Student: The target is the signal recognition particle 9 kDa protein from Aphidomorpha: MYLKTWKEFETASYNLLLKDPTRVRCTMKYCHSESTVQLKVTDNITCLQFKTTDIQYVKKIEVFYATIMKQITSSEL

The starting antibody Fv is: VH: QVQLVQSGAEVKKPGASVKVSCKAFGYTFTDYYIHWVRQAPGQGLEWVGWIYIDDGETNYAQKFQGRVTMTRDTSISTAYMELSRLRSDDTAVYYCARSDGILAPIDIWGQGTMVTVSS VL: DIQMTQSPSSVSASVGDRVTIACRASESVGVFLNWYQQRPGKAPQLLIYAADLLHSGVPSRFSGSGSGTDFTLTINSLQPEDFATYYCQQDVSYPLTFGGGTKLEIK

Modelled complex:
């Protein structure tokens, strides 16, 4: 499901991560022809998606992706 | 260039209120959180709360609940923190600071506003 | 509230030294631990987020490690501009809380 705002997406993703970080997967993809960045966070039950063409979100997505992947690859939360 | 610029120093008496402003430059103001963090002279950092600029949602540390109000005026890219019923132990530098989101660190800080509360 | 305890409270060191600063959380914060540098009379600046990720523009002599409750900031080959106070901060539970700070002084 695509969420309308970054705040909704980030908040829902954080809740999935805190529930069980060992089940969360995150993917990022860039579509050059549409100049869009798309994020997907899932625990195989809930699937959260966010898509944007706004350059200011690229930085937010970089920080978010790095942080969430660090937590996913850590055995501790 | 991304920058937060705060209003000037204030001197207040106990029982008064103070309102500190924080003007944002160089980024889309509505897409970020603004935190307020204070530092008493010679002391560490204390989180006061945040406001999400787009919808105006706030979250205050319980210690300040009932005395602090955080607002914004998006037409002039400015956030405000008002602290009422001031006490001498509210004397501190008050920083506004930005974060990209709820999981994100605080990445840009204003220069700070000294608030002195003296009888 | 999650209490963040830093040690030592101060350390004296020389340019070129390696310095290690510890931060302990009273309960697990996962990897949601940030480090800030504050030079005298200046606002804090972000150094490290998510325990060990360097913020943009931060020199590689800074590094972080840890997860859960025990965290470390390391400065390799200390430079004159590194003499400042360092704060850890947890970003997982409200209220957001900072450690008491570690003042790094020139020997």
């Amino acid at each position: 499901m695509y969420l309308k705002t970054w705040k909704e997406f980030e908040t829902a993703s954080y809740n999935l991560l805190l529930k069980d970080p060992t089940r969360v997967r995150c993917t990022m993809k860039y579509c050059h022809s549409e100049s869009t960045v798309q994020l997907k966070v899932t625990d195989n039950i809930t699937c959260l998606q966010f898509k944007t063409t706004d350059i200011q979100y690229v930085k937010k997505i970089e920080v978010f992706y790095a942080t969430i992947m660090k937590q996913i690859t850590s055995s501790e939360l | 260039q991304v920058q937060l610029v705060q209003s000037g120093a204030e001197v207040k008496k106990p029982g008064a209120s103070v309102k500190v402003s924080c003007k944002a430059f160089g980024y889309t103001f509505t897409d970020y959180y603004i935190h307020w963090v204070r530092q008493a002279p010679g002391q560490g950092l204390e989180w006061v709360g945040w406001i999400y600029i787009d919808d105006g949602e706030t979250n205050y540390a319980q210690k300040f609940q009932g005395r602090v109000t955080m607002t914004r005026d998006t037409s002039i890219s400015t956030a405000y923190m008002e602290l009422s019923r001031l006490r001498s132990d509210d004397t501190a530098v008050y920083y506004c600071a930005r974060s990209d989101g709820i999981l994100a660190p605080i990445d840009i800080w204003g220069q700070g506003t000294m608030v002195t509360v003296s009888s | 509230d999650i209490q963040m305890t830093q040690s030592p409270s101060s350390v004296s060191a020389s340019v070129g030294d390696r310095v290690t600063i510890a931060c302990r959380a009273s309960e697990s914060v996962g990897v949601f631990l940030n480090w800030y540098q504050q030079r005298p009379g200046k606002a804090p600046q972000l150094l490290i987020y998510a325990a060990d990720l360097l913020h943009s523009g931060v020199p590689s002599r800074f590094s972080g490690s840890g997860s859960g409750t025990d965290f470390t900031l390391t400065i390799n080959s200390l430079q004159p501009e590194d003499f400042a106070t360092y704060y850890c901060q947890q970003d997982v539970s409200y209220p957001l809380t900072f450690g008491g700070g570690t003042k790094l002084e020139i020997k």

Tutor: All structures and binding outcomes discussed here are computed, not measured.

Student: Numbering each chain sequentially, with H: and L: marking the binder's heavy and light chains and target residues unprefixed, is L:D91H an improvement over the start?

Tutor: Yes, a large predicted improvement, making this the working design. In CDR-L3, L:Asp91 only grazes Tyr14, whereas histidine forms a backbone hydrogen bond with it. H:Asp31 also gains a hydrogen bond to Tyr57. Removing the negative charge may help the loop settle against the target helix.

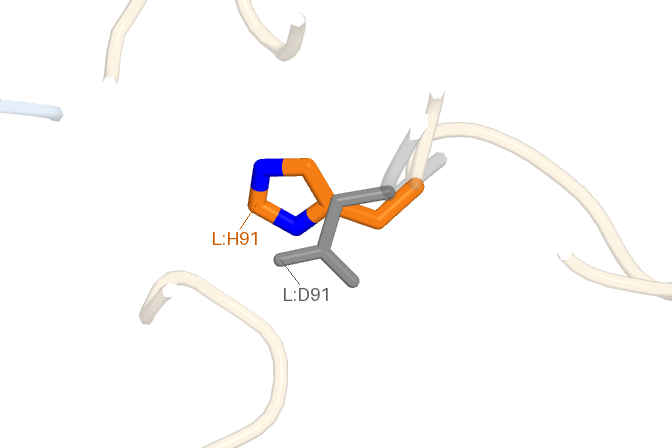
L:D91H, with the old side chain gray and the new one orange; target residues, otherwise blue, are too distant to appear. These views use one predicted model apiece and draw its polar contacts as dashes; the discussion ignores those that don't recur across predictions.

Student: Is it true, as my colleague thinks, that L:V92K binds more poorly?

Tutor: No, it is predicted to bind more strongly, and it is kept. This CDR-L3 position retains its backbone hydrogen bond to Tyr14 and now lies against Leu18 and Leu77. Lysine's long hydrocarbon stem probably reaches nonpolar surface that valine cannot.

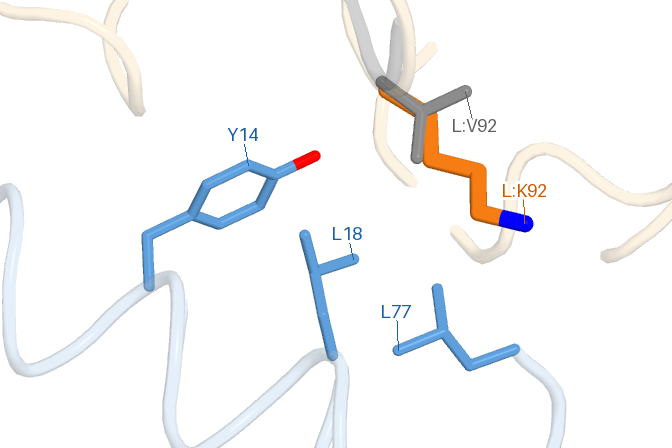
L:V92K beside Tyr14, Leu18 and Leu77.

Student: Is the binder improved by H:D55E + L:V31Y?

Tutor: It appears not; predicted binding worsens sharply. In CDR-H2, glutamate preserves the salt bridge to Lys7. In CDR-L1, tyrosine keeps valine's contacts with Lys70 and Gln71 and adds a hydrogen bond to Ser74, but neighboring L:Phe32 loses Leu17, Thr67 and Leu77. The new ring may displace it, though neither edit is tested alone.

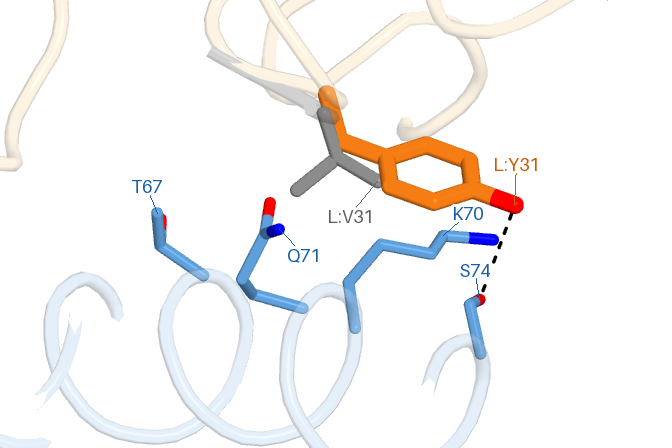
L:V31Y with Thr67, Lys70, Gln71 and Ser74.

Student: Would L:Y49R + L:L53W likely compromise the binder's hold?

Tutor: Yes, the modelled hold is much weaker. Framework residue L:Tyr49 rests on Val63, which arginine hardly reaches. In CDR-L2, tryptophan meets Ala66 as leucine does, while L:Ala50 loses Thr67. A charge beside a nonpolar patch could be costly, as could the added bulk; the two cannot be separated here.

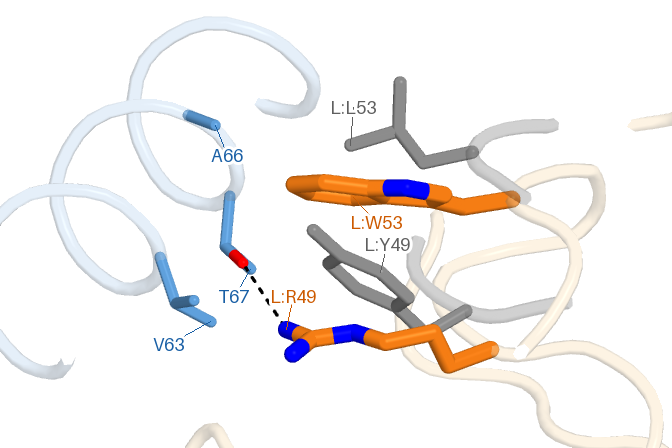
L:Y49R + L:L53W near Val63, Ala66 and Thr67.

Student: Is H:Y52W + H:G101K an improvement over the working design?

Tutor: No, the prediction is a large step backward. Beforehand, H:Tyr52 in CDR-H2 leans on Lys7, and H:Gly101 in CDR-H3 brushes Glu10. The variant cannot be placed reliably on the target, so there are no new contacts to explain the loss.

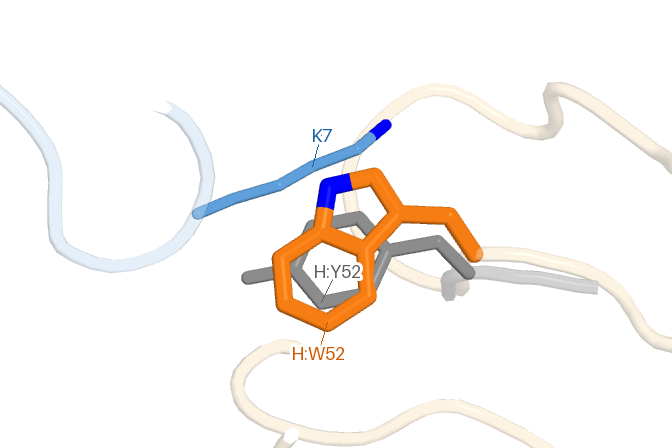
H:Y52W beside Lys7, with the variant overlaid on the working design's pose.

Student: My colleague expects poorer binding from L:F32T. Is that so?

Tutor: Yes, predicted binding falls steeply. L:Phe32 in CDR-L1 touches Tyr14, Leu17, Thr67, Gln71 and Leu77; threonine retains only Gln71. L:Val31 also loses its backbone hydrogen bond to Gln71, and new contacts elsewhere do not compensate. A broad ring seems suited to bridging these separate stretches of the target.

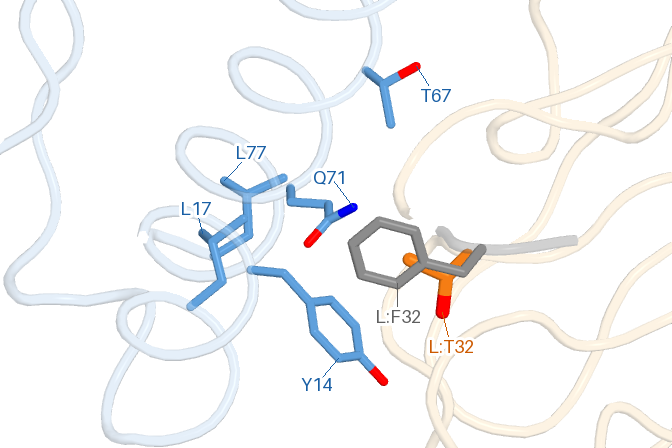
L:F32T among Tyr14, Leu17, Thr67, Gln71 and Leu77.

Student: Does H:A104V improve the binder?

Tutor: It appears not; computed binding worsens. H:Ala104 in CDR-H3 only skims Glu10 and Val63. Valine presses against Val63, but H:Asp100 loses its backbone hydrogen bond to Lys60. The branched side chain may nudge the loop out of position.

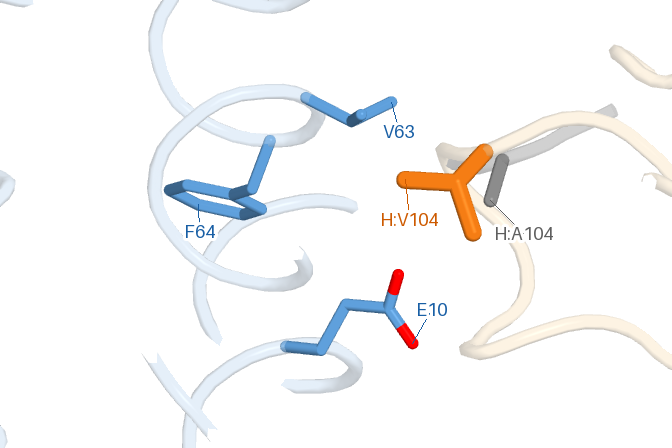
H:A104V near Glu10, Val63 and Phe64.

Student: Would H:L103V + L:L96Y loosen the hold?

Tutor: Unlikely; the hold is predicted to tighten, and both edits join the working design. In CDR-H3, valine keeps leucine's backbone hydrogen bond to Glu10 and its packing with Glu10, Tyr14 and Phe64, while adding Thr67 and Ile68. Framework residue L:Ser67 gains a hydrogen bond to Ser74. The shorter side chain may seat the loop more closely. Neither L:Leu96 nor L:Tyr96, in CDR-L3, touches the target consistently, but an indirect effect is possible, so the pair shares the credit.

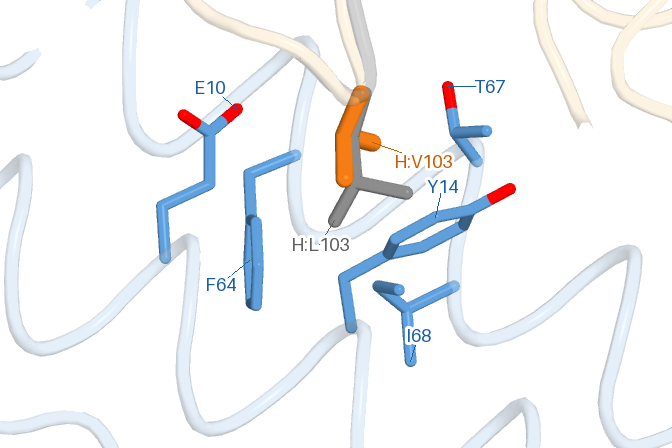
H:L103V with Glu10, Tyr14, Phe64, Thr67 and Ile68.

Student: Is H:D100E an improvement over that design?

Tutor: No, it is predicted to be on par, so aspartate stays. Both CDR-H3 residues lie against Lys60 and form a backbone hydrogen bond with it. Glutamate adds a salt bridge to it, and L:Ser28 gains a hydrogen bond to the Leu77 backbone. The cost of shedding water and ordering a longer side chain may cancel these gains.

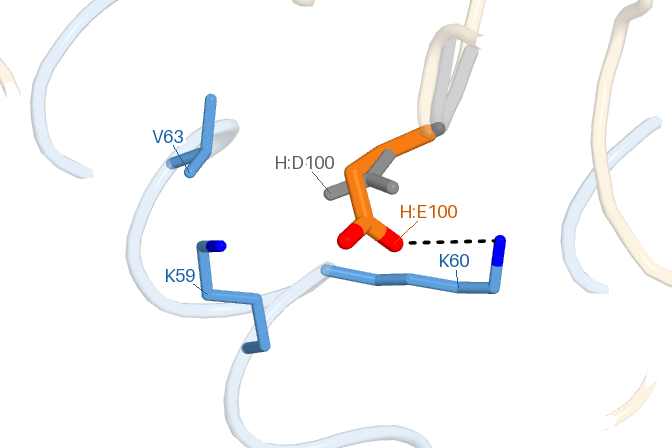
H:D100E beside Lys59, Lys60 and Val63.

Student: Does H:G101F bind more poorly, as my colleague suspects?

Tutor: Yes, far more poorly in the prediction. Where glycine scarcely meets Glu10, phenylalanine contacts Trp6, Glu10, Lys60, Val63 and Phe64, and H:Tyr33 gains a hydrogen bond to Glu10. However, H:Val103 loses its backbone hydrogen bond and its packing with Glu10 and Ile68. The ring probably wedges CDR-H3 out of its seat.

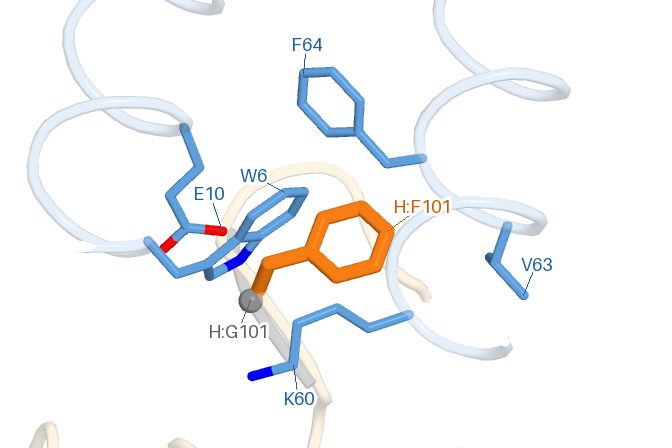
H:G101F among Trp6, Glu10, Lys60, Val63 and Phe64.

Student: Is the binder improved by L:V31A?

Tutor: It appears not; modelled binding is much worse. Alanine keeps the backbone hydrogen bond to Gln71 but gives up valine's packing against Lys70 and Gln71. L:Phe32 also loses Thr67 and Leu77, as it does in the variant containing L:Tyr31. Valine's intermediate size may help position that ring.

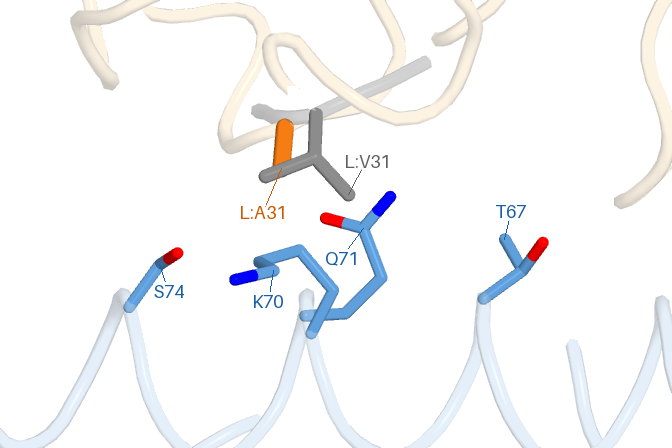
L:V31A with Thr67, Lys70, Gln71 and Ser74.

Student: Would H:V103K likely compromise the hold?

Tutor: Yes, severely, according to the prediction. Of valine's partners, lysine keeps only Tyr14, and the backbone hydrogen bond to Glu10 disappears. L:Phe32 gains Leu18 but loses Leu17 and Leu77. Despite the nearby glutamate, this largely nonpolar site seems unsuited to a long, charged side chain.

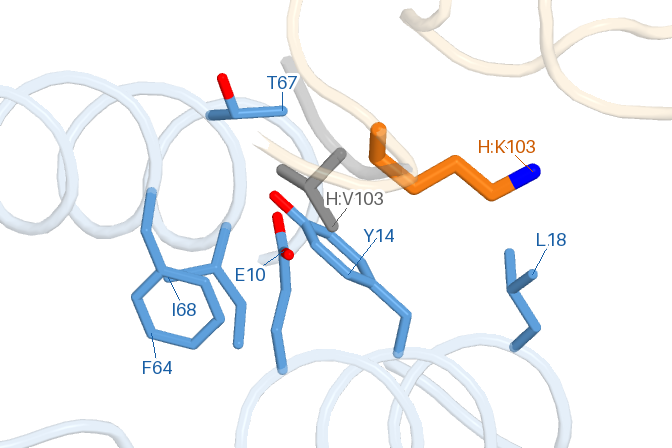
H:V103K near Glu10, Tyr14, Leu18, Phe64, Thr67 and Ile68.

Student: Is H:Y52W alone an improvement?

Tutor: No, its computed binding is on par, and tyrosine stays. Either ring rests against Lys7. This suggests that H:G101K drives the loss in the earlier pair, although the working design has changed in between.

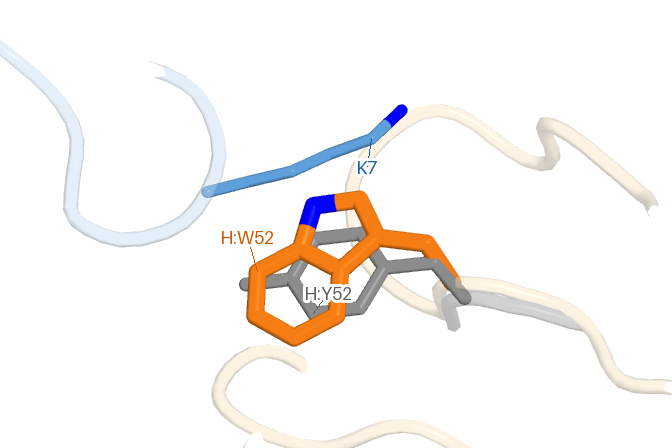
H:Y52W beside Lys7.

Student: My colleague thinks the reversal L:K92V binds more poorly. Is that true?

Tutor: Yes, predicted binding is weaker. Valine makes only glancing contact with Tyr14 and Leu18, losing lysine's backbone hydrogen bond to Tyr14 and its packing against Leu18 and Leu77. L:His91 regains a backbone bond to Tyr14 that the working design lacks, and H:Ile102 meets Thr11, but lysine's reach apparently matters more.

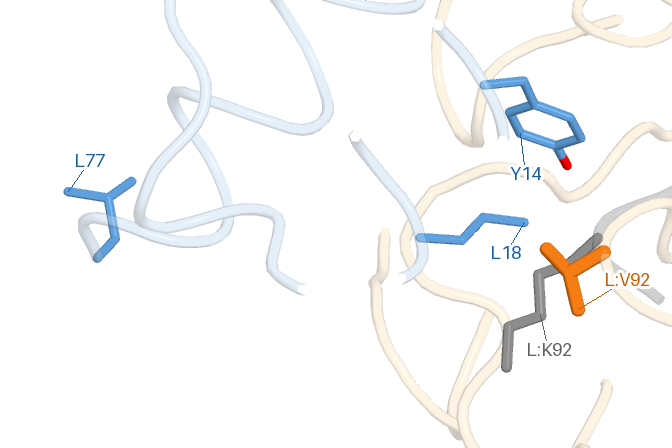
L:K92V with Tyr14, Leu18 and Leu77.

Student: Is the binder improved by L:L53Y?

Tutor: It appears not; predicted binding hardly changes, so leucine stays. Tyrosine keeps the contact with Ala66, hydrogen-bonds to its backbone and reaches Lys70. The contacts do not explain why these additions bring no benefit.

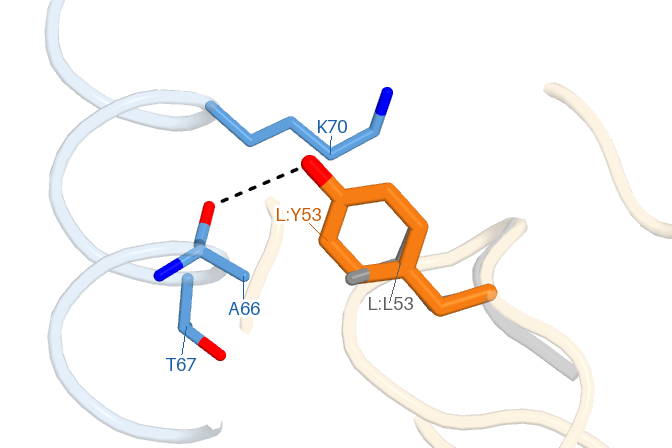
L:L53Y near Ala66, Thr67 and Lys70.

Student: Which design is best overall?

Tutor: The one carrying H:L103V + L:D91H + L:V92K + L:L96Y, which has a confidently modelled interface and is predicted to bind far better than the start: VH: QVQLVQSGAEVKKPGASVKVSCKAFGYTFTDYYIHWVRQAPGQGLEWVGWIYIDDGETNYAQKFQGRVTMTRDTSISTAYMELSRLRSDDTAVYYCARSDGIVAPIDIWGQGTMVTVSS VL: DIQMTQSPSSVSASVGDRVTIACRASESVGVFLNWYQQRPGKAPQLLIYAADLLHSGVPSRFSGSGSGTDFTLTINSLQPEDFATYYCQQHKSYPYTFGGGTKLEIK

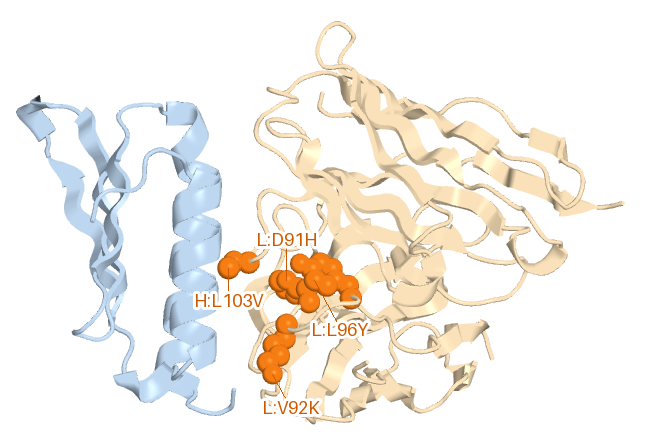
The final complex, with the target pale blue, the binder pale orange and side chains that differ from the start as orange spheres.

Student: What does this target want from a binder?

Tutor: The predictions favor close nonpolar packing across the helical surface around Tyr14, Phe64 and Thr67. That means compact H:Val103, with its backbone bond to Glu10, and aromatic L:Phe32, flanked by medium-sized L:Val31. In CDR-L3, they prefer L:His91 to aspartate, and the long L:Lys92 for reaching Leu18 and Leu77. L:Tyr96 is supported only together with H:Val103.

Around this core, the favored design keeps L:Tyr49 on Val63 and meets the target's lysines with acidic residues: H:Asp55 and H:Glu57 at Lys7, and L:Asp52 at Lys70, though the need for those charges is untested. H:Tyr52 tolerates tryptophan, H:Asp100 glutamate and L:Leu53 tyrosine, without predicted gain.

The predictions disfavor enlarging H:Gly101 or H:Ala104, replacing H:Val103 with lysine, and shrinking L:Val31 or L:Phe32. They favor preserving the central packing and the CDR-H3 backbone hydrogen bonds over adding contacts at their expense.